Interface edits in an antibody Fv modelled against a bacterial tRNA/rRNA methyltransferase

A lysine on one strand of the target, a bacterial tRNA/rRNA methyltransferase, lay at the heart of the site, ringed by the heavy-chain loops of an antibody Fv. All structures and binding outcomes described here were computational estimates, and none was measured.

Target sequence: MSYFVYIILCDNNRYYVGHTNNLESRFSRHLQKTGAKFTAQNKPIKILWQQEFNSEIEAIKREKQIKGWTKAKKEKLINKIWD

Starting design: VH: EVQLVESGGGLVQPGGSLRLSCATSGFTFSFYHMSWVRQPPGKALEWLGFIRAVLLGGTTEYSASVKGRFSISRDNSQSILYLQMNTLRAEDSATYYCARESLRGYYLAYWGQGTSVTVSS VL: DIVMTQSPSSLAVSAGEKVTMSCKSSQSLFSKLFNKNLLAWYQQKPGQSPKLLIYWASRRASGVPDRFTGSGSGTDFTLTINGVQAEDLAVYYCKQELNGFTFGGGTKLELK

Backbone model:
């Protein structure tokens, strides 16, 4: 079972951090305001970063870690991805 | 390693239809916007459209030149991108590329080798 | 649609020379959301797929030699090759990525 932690850029120039094991269901919850209130009020534009886990516990731990970071620190993580 | 491989090109009559495929590997396909780009022989590149990442709704946008005739879809379980081309015209003759958009922007860092489509009477 | 105009359409230079080519857009490519000019340069060698060279107007993609420099902002952008080499024979395309993505017509680089 794969779990994903992700960082989304929203149209208010803020980052949203979340996790899921079902990308379509998670998007549906964001759309219907059953997910985090932040993205229900601000349109998601791009997924800037993601990490896959085999464990929900490890995914939630990583999500909470990243949520505690400043925007600048989140940007450092995002910028480590090579193009 | 990231790989993109187009297939399904060939010779087709005007007014016909063709479906192109882009098989992908080496990345988590459902997280990426995916684009189609074409190039008529001896001419410039033309962006045709994209399909958004699943988490962002999987919606599509098209260039004016193909809107209404072409449609982009994705099979996230098989990691395959599709281009359905209907009502083909001679001016649709081109090499067709799939490309993966970057996460950090819209630039196209990975391209397939292309597949050739020839529309002739 | 944002119109992209590249000039010259072609040029021929000797190896080792400095080359500049221009890309102009019909409207500013600066994005407040990304805090970047959303302009990329692609290289296409004969018989090959396009390859990303420069993104965000001036950032070199991984593996691109430092003789390639992107510059400019707003509506005026330049790709510079400082010390052209034989393997640089290609067509160079700019692409705006702000709205309704558009390629320029290309600049063909030939070596004498």
């Amino acid at each position: 079972m794969s779990y994903f932690v992700y960082i989304i850029l929203c149209d208010n120039n803020r980052y949203y951090v979340g996790h899921t094991n079902n990308l379509e269901s998670r998007f549906s919850r964001h759309l219907q305001k059953t997910g985090a209130k932040f993205t229900a009020q601000n349109k998601p534009i791009k997924i800037l970063w993601q990490q896959e886990f085999n464990s929900e516990i490890e995914a939630i731990k990583r999500e909470k870690q990243i949520k505690g970071w400043t925007k600048a620190k989140k940007e450092k993580l995002i910028n480590k991805i090579w193009d | 390693e990231v790989q993109l491989v187009e297939s399904g090109g060939g010779l087709v009559q005007p007014g016909g239809s063709l479906r192109l495929s882009c098989a992908t590997s080496g990345f988590t396909f459902s997280f990426y916007h995916m684009s189609w780009v074409r190039q008529p022989p001896g001419k410039a590149l033309e962006w045709l459209g994209f399909i958004r990442a699943v988490l962002l709704g999987g919606t599509t946008e098209y260039s004016a030149s193909v809107k209404g005739r072409f449609s982009i879809s994705r099979d996230n379980s098989q990691s395959i991108l599709y281009l359905q081309m209907n009502t083909l015209r001679a001016e649709d003759s081109a090499t067709y590329y799939c490309a993966r958009e970057s996460l950090r922007g819209y630039y196209l860092a990975y391209w397939g080798q292309g597949t050739s489509v020839t529309v002739s009477s | 649609d944002i119109v992209m105009t590249q000039s010259p359409s072609s040029l021929a230079v000797s190896a080792g020379e400095k080359v500049t080519m221009s890309c102009k857009s019909s409207q500013s490519l600066f994005s407040k959301l990304f805090n970047k000019n959303l302009l990329a340069w692609y290289q296409q060698k004969p018989g090959q797929s396009p390859k990303l060279l420069i993104y965000w107007a001036s950032r070199r993609a991984s593996g691109v030699p430092d003789r390639f420099t992107g510059s400019g902002s707003g509506t005026d952008f330049t790709l510079t090759i400082n010390g052209v080499q034989a393997e640089d024979l290609a067509v160079y395309y700019c692409k705006q990525e702000l709205n309704g993505f558009t390629f320029g017509g290309g600049t063909k680089l030939e070596l004498k």

Numbering is sequential along each chain, and residues without a heavy-chain or light-chain label belong to the target. In the starting design, the first lead, that lysine, Lys46, formed a salt bridge with heavy-chain Glu101. Heavy-chain CDR-H1 and CDR-H2 covered a largely hydrophobic surface around Leu23 and Ile47, CDR-H3 reached the terminal Asp83, and light-chain CDR-L1 rested on Leu9.

The first variant carried light-chain S62G, at a CDR-L2 serine that only grazed Asp83. It ranked about level with the starting design and was not kept. The glycine made no lasting target contact, which suggested that the serine side chain had contributed little.

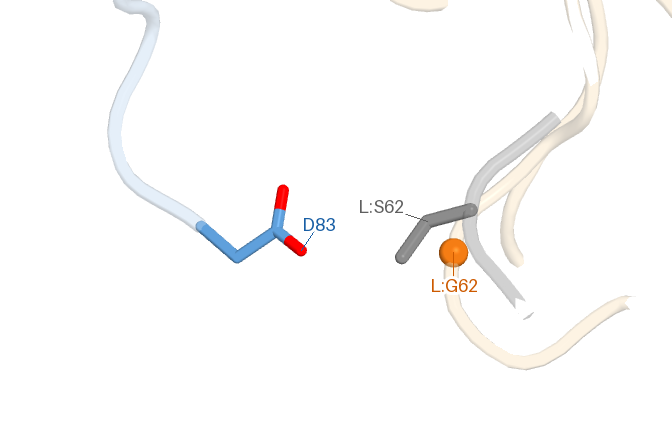
Light-chain S62G beside Asp83, with the old side chain in gray, the new residue in orange and target residues in blue. Throughout, dashed lines are the polar contacts of just the one model drawn; the text counts only contacts that most of the models share.

Heavy-chain F31I replaced a CDR-H1 phenylalanine that lay against Phe4, Leu23, Ile47 and Gln50. Predicted affinity fell, and the edit was dropped. The complex could not be placed reliably, but a smaller, branched side chain may have been unable to span the surface covered by the ring.

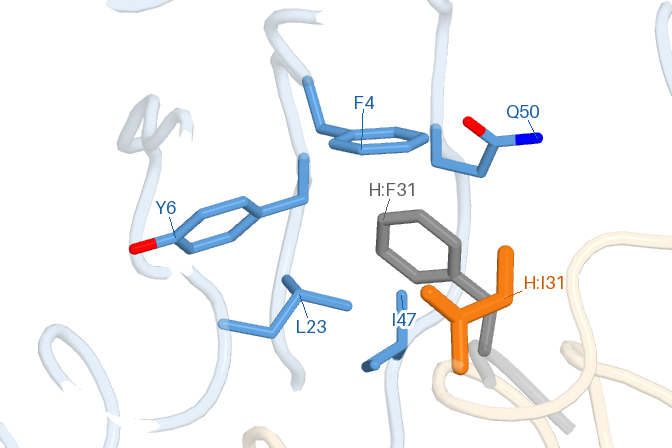
Heavy-chain F31I with Phe4, Leu23, Ile47 and Gln50.

In CDR-H2, heavy-chain L56H changed a leucine that touched Pro44, Lys46 and Ile47. This variant came out far behind the current lead in the prediction. No dependable binding geometry emerged; a polar imidazole was probably a poor match for the proline ring, the isoleucine and the hydrocarbon stem of the lysine.

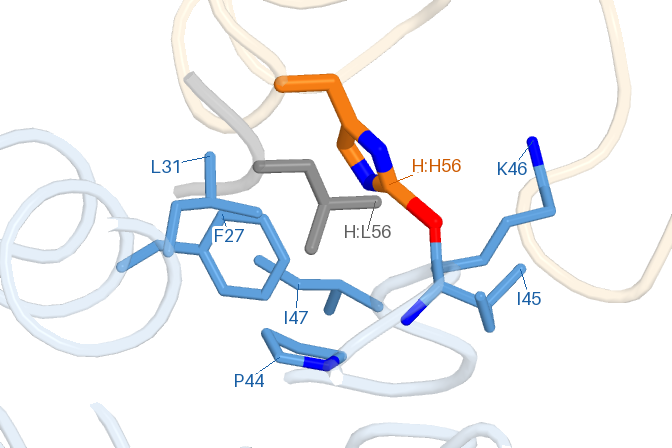
Heavy-chain L56H near Pro44, Ile45, Lys46 and Ile47.

The next variant combined heavy-chain R104H with light-chain L33F and Y55N. The arginine had contacted Ile78 and hydrogen-bonded to Asn79, the leucine had touched Leu9, Asp11, Asn13 and Ile45, and the framework tyrosine had no consistent target contact. The combination ranked lower and was discarded. Its placement was uncertain, so the contacts offered no explanation, and no single edit could be blamed.

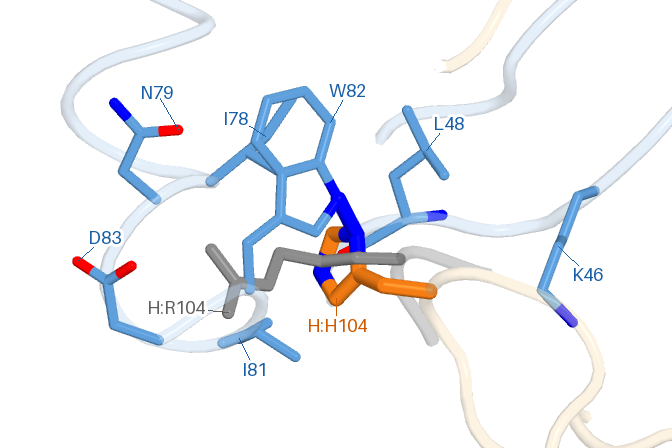
Heavy-chain R104H with Ile78, Asn79, Ile81, Trp82 and Asp83.

Heavy-chain H33F exchanged a CDR-H1 histidine that leaned on Lys46. Predicted affinity rose, and this variant became the current lead. The phenylalanine leaned on the same lysine, so no new partner accounted for the gain. A nonpolar ring may have suited the lysine's aliphatic stem better, or offered its charge a more favorable aromatic face.

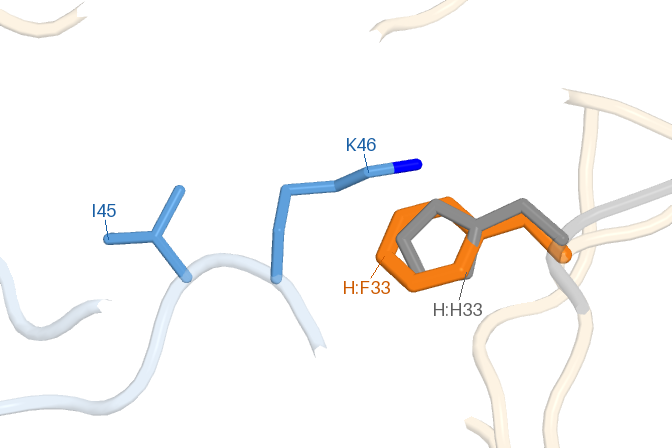
Heavy-chain H33F beside Ile45 and Lys46.

Heavy-chain Y107H was then introduced with light-chain L33V and S62R. In the current lead, the tyrosine touched and hydrogen-bonded to Asp83, the leucine contacted Leu9, Asn13 and Ile45, and the serine shared a backbone-to-backbone hydrogen bond with Asp83. The variant ranked higher, and all three edits were carried forward.

Heavy-chain His107 preserved both interactions with Asp83. Light-chain Val33 touched Leu9 and Asp11 and made a backbone hydrogen bond to Asn13, while light-chain Arg62 kept the bond to Asp83 and also lay against Trp82. Elsewhere, heavy-chain Ser102 gained a hydrogen bond to Asp83 and light-chain Phe34 reached Ile45. Arginine often pairs well with a tryptophan ring, but the gain could be assigned only to the set.

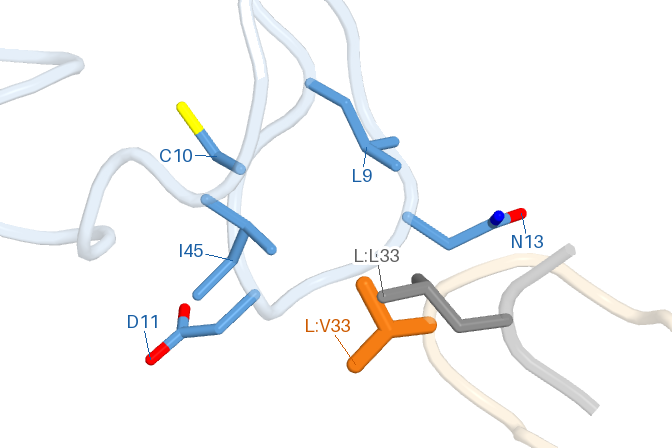
Light-chain L33V among Leu9, Asp11, Asn13 and Ile45.

In CDR-H3, heavy-chain L103T altered a leucine that rested on Leu48. It came out ahead in the prediction and became the current lead. The threonine still touched Leu48 and added a hydrogen bond to its backbone, although light-chain Arg59 lost contact with Trp82. Threonine probably suited this strand because its hydroxyl could satisfy a backbone group while its methyl retained some packing.

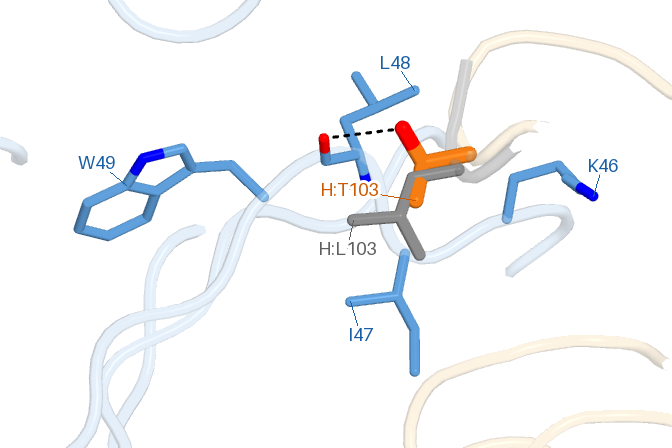
Heavy-chain L103T alongside Lys46, Ile47, Leu48 and Trp49.

Another variant joined heavy-chain L56I and R104T with light-chain V33Y. The leucine had covered Pro44, Lys46 and Ile47. By this stage the arginine touched Ile78, hydrogen-bonded to Asn79 and the Ile81 backbone, and formed a salt bridge with Asp83; the valine contacted Leu9, Asp11 and Ile45 and bonded to Asn13. Together the edits were expected to hurt, and none was retained.

Heavy-chain Ile56 kept the old partners and added Ile45, but heavy-chain Thr104 merely brushed Lys46, and light-chain Tyr33 held only Asp11 and Ile45. Heavy-chain Phe33 and Thr103 also parted from Lys46 and Leu48, respectively. Loss of the arginine's polar network was a plausible cause, though it was not tested alone.

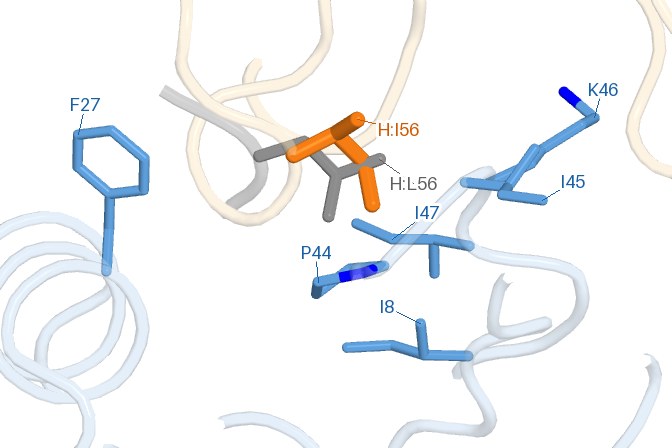
Heavy-chain L56I with Pro44, Ile45, Lys46 and Ile47.

Heavy-chain G105P replaced a CDR-H3 glycine whose backbone hydrogen-bonded to Lys46. Predicted affinity fell sharply, so the glycine stayed. The proline scarcely reached Lys46, heavy-chain Phe33 left that lysine, and heavy-chain Ser102 and Thr103 lost their bonds to Asp83 and Leu48. New contacts from heavy-chain Arg104 to Trp82 and heavy-chain Tyr110 to Asp83 did not compensate. Proline restricts the backbone and lacks an amide hydrogen, and it probably distorted the loop.

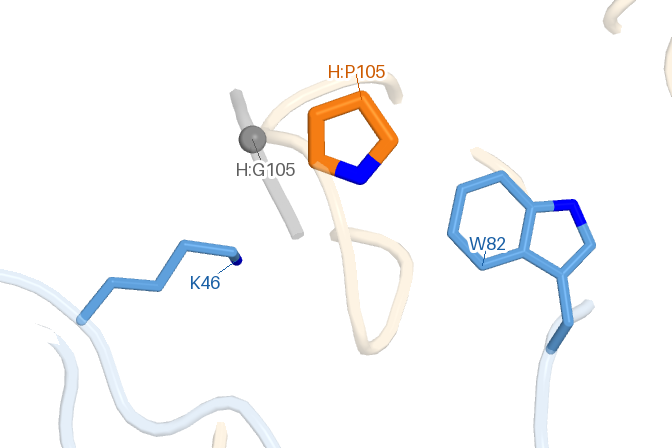
Heavy-chain G105P near Lys46 and Trp82.

Heavy-chain F31I was tried again in the current lead, where the phenylalanine still met Phe4, Leu23, Ile47 and Gln50. The variant ranked lower and was set aside. Isoleucine reached only Ile47 and Gln50, and heavy-chain Thr103 lost its bond to the Leu48 backbone. This supported the inference that the patch favored the breadth of an aromatic ring.

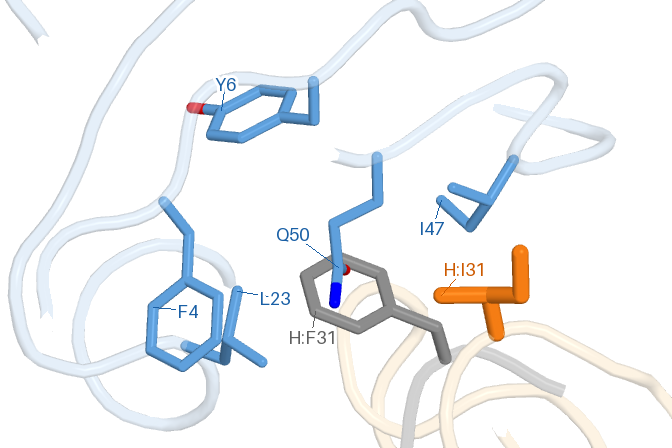
Heavy-chain F31I with Phe4, Tyr6, Leu23, Ile47 and Gln50.

With heavy-chain G105R, an arginine took the place of the glycine that bonded through its backbone to Lys46. The prediction put this variant far behind the current lead. The backbone bond survived, yet heavy-chain Phe33 lost Lys46 and heavy-chain Thr103 lost both interactions with Leu48. Taken with the proline result, this suggested that the loop needed glycine's small size or conformational freedom, beyond the hydrogen bond itself.

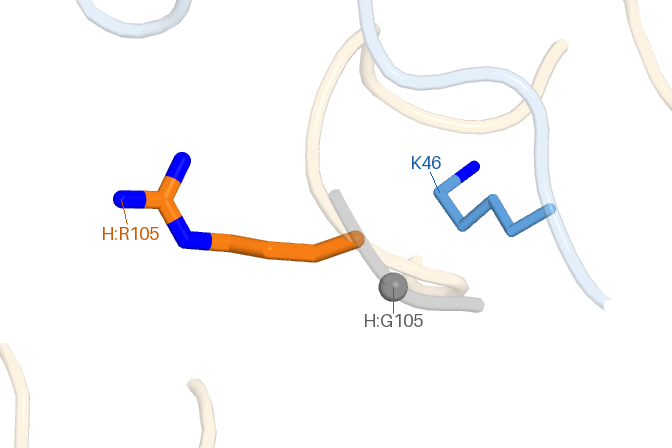
Heavy-chain G105R beside Lys46.

Heavy-chain S102N lengthened a CDR-H3 serine that hydrogen-bonded to Asp83 and, through its backbone, to Lys46. The edit was expected to hurt and was not adopted. Asparagine maintained the backbone bond but touched Asp83 without bonding to it. The short hydroxyl was probably better positioned for the carboxylate than the longer amide.

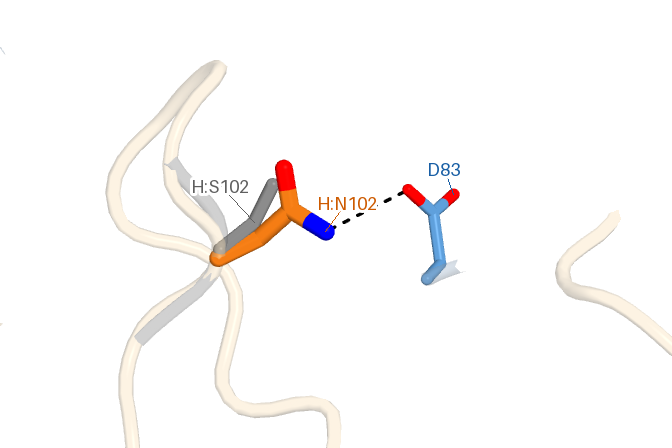
Heavy-chain S102N beside Asp83.

Heavy-chain F33G and L56R were combined with light-chain R60W. The phenylalanine had rested on Lys46, the leucine on Pro44, Lys46 and Ile47, and the CDR-L2 arginine had just skimmed Trp82. This variant ranked far lower, leaving the current lead unchanged. It yielded no trustworthy arrangement on the target. Removing a ring and adding positive charge near Lys46 could both have been unfavorable, but the effects of the three edits were inseparable.

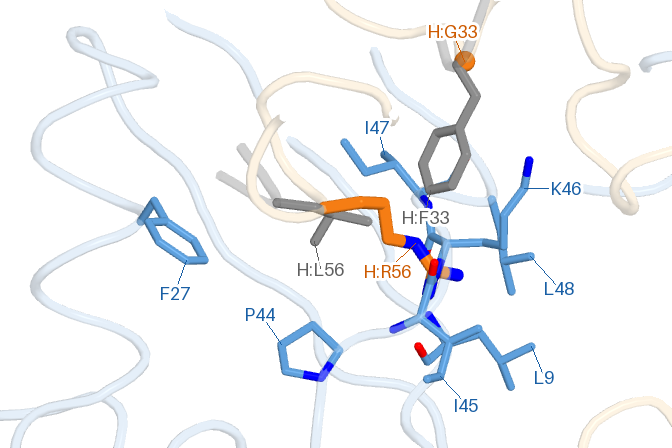
Heavy-chain L56R and F33G, laid onto the earlier design's pose, with Pro44, Ile45, Lys46 and Ile47.

Heavy-chain L55R changed a CDR-H2 leucine nestled among Tyr6, Ile8, Leu23, Arg26 and Ile47. Predicted affinity fell steeply, and the leucine was retained. The arginine instead hydrogen-bonded to Asn22 and touched Phe27, while heavy-chain Phe31 lost Leu23 and Ile47 and heavy-chain Val54 lost Leu23. The mostly nonpolar pocket apparently could not house a long, charged side chain, and neighboring packing suffered as well.

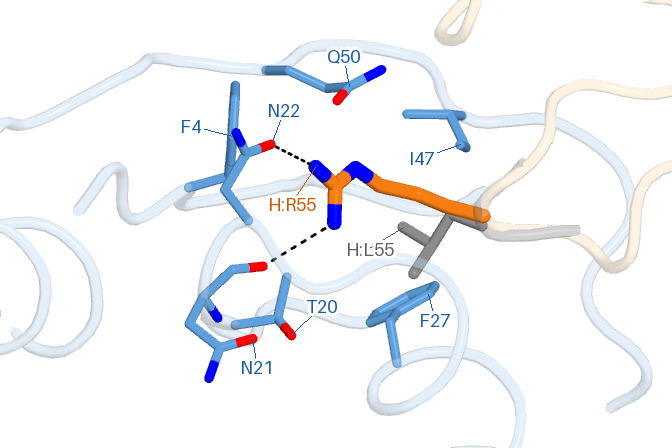
Heavy-chain L55R with Asn22, Phe27 and Ile47.

Heavy-chain V54T, L55I and T103S were made together. The valine had touched Leu23 and Glu24, the leucine had occupied the pocket just described, and the threonine had contacted Leu48 and bonded to its backbone. The variant came out behind in the prediction and was dropped. Heavy-chain Thr54 kept only Glu24, heavy-chain Ile55 kept only Leu23 and Ile47, and heavy-chain Ser103 traded Leu48 for a backbone hydrogen bond to Asp83. Each conservative edit shed some packing, so any of them may have contributed.

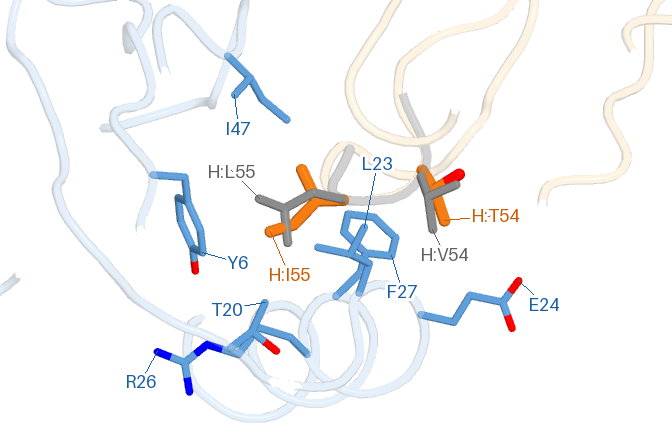
Heavy-chain L55I and V54T with Tyr6, Leu23, Glu24, Arg26 and Ile47.

Heavy-chain Y106H substituted a CDR-H3 tyrosine that flanked Lys46. Predicted affinity was essentially unchanged, and the current lead stood. Histidine made only glancing contact with the lysine, implying that the tyrosine's packing had added little.

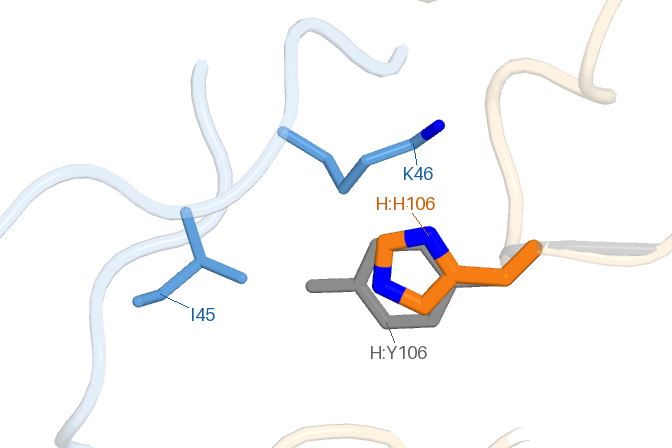
Heavy-chain Y106H near Ile45 and Lys46.

Heavy-chain L55K placed a lysine where the leucine had met Tyr6, Ile8, Leu23, Arg26 and Ile47. It ranked far lower than the current lead and was not kept. The new side chain contacted only Leu23 and Ile47. As with arginine, the likely costs were an incompletely filled pocket and a positive charge in nonpolar surroundings close to Arg26.

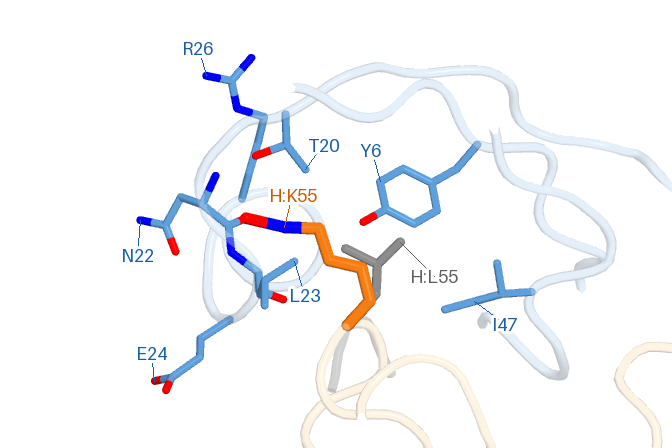
Heavy-chain L55K with Tyr6, Leu23, Arg26 and Ile47.

The best design overall carried heavy-chain H33F, L103T and Y107H with light-chain L33V and S62R. It ranked far higher than the starting design, although its interface was predicted with only moderate confidence.

Final design: VH: EVQLVESGGGLVQPGGSLRLSCATSGFTFSFYFMSWVRQPPGKALEWLGFIRAVLLGGTTEYSASVKGRFSISRDNSQSILYLQMNTLRAEDSATYYCARESTRGYHLAYWGQGTSVTVSS VL: DIVMTQSPSSLAVSAGEKVTMSCKSSQSLFSKVFNKNLLAWYQQKPGQSPKLLIYWASRRARGVPDRFTGSGSGTDFTLTINGVQAEDLAVYYCKQELNGFTFGGGTKLELK

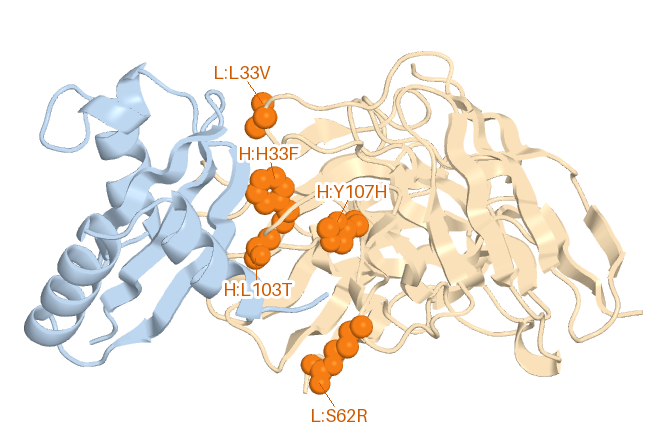
The whole final complex, with the target in pale blue, the binder in pale orange and side chains that differ from the start as orange spheres.

The predictions favored a binder that covered the surface around Leu23 and Ile47 with well-fitted nonpolar side chains: an aromatic ring at heavy-chain position 31 and leucines at heavy-chain positions 55 and 56. Around Lys46 they favored heavy-chain Phe33 and Gly105, alongside the salt bridge from heavy-chain Glu101, which was never varied. Small hydroxyl-bearing residues suited the polar contacts, with heavy-chain Ser102 bonding to Asp83 and heavy-chain Thr103 to the Leu48 backbone. Heavy-chain Arg104 and His107 and light-chain Arg62 engaged the target's C-terminal end, and light-chain Val33 covered Leu9, although support for these choices came only from combined edits. Heavy-chain position 106 accepted either tyrosine or histidine. Within the heavy chain, the predictions argued most strongly against positive charge at position 55, histidine at position 56, and proline or a bulky side chain in place of Gly105.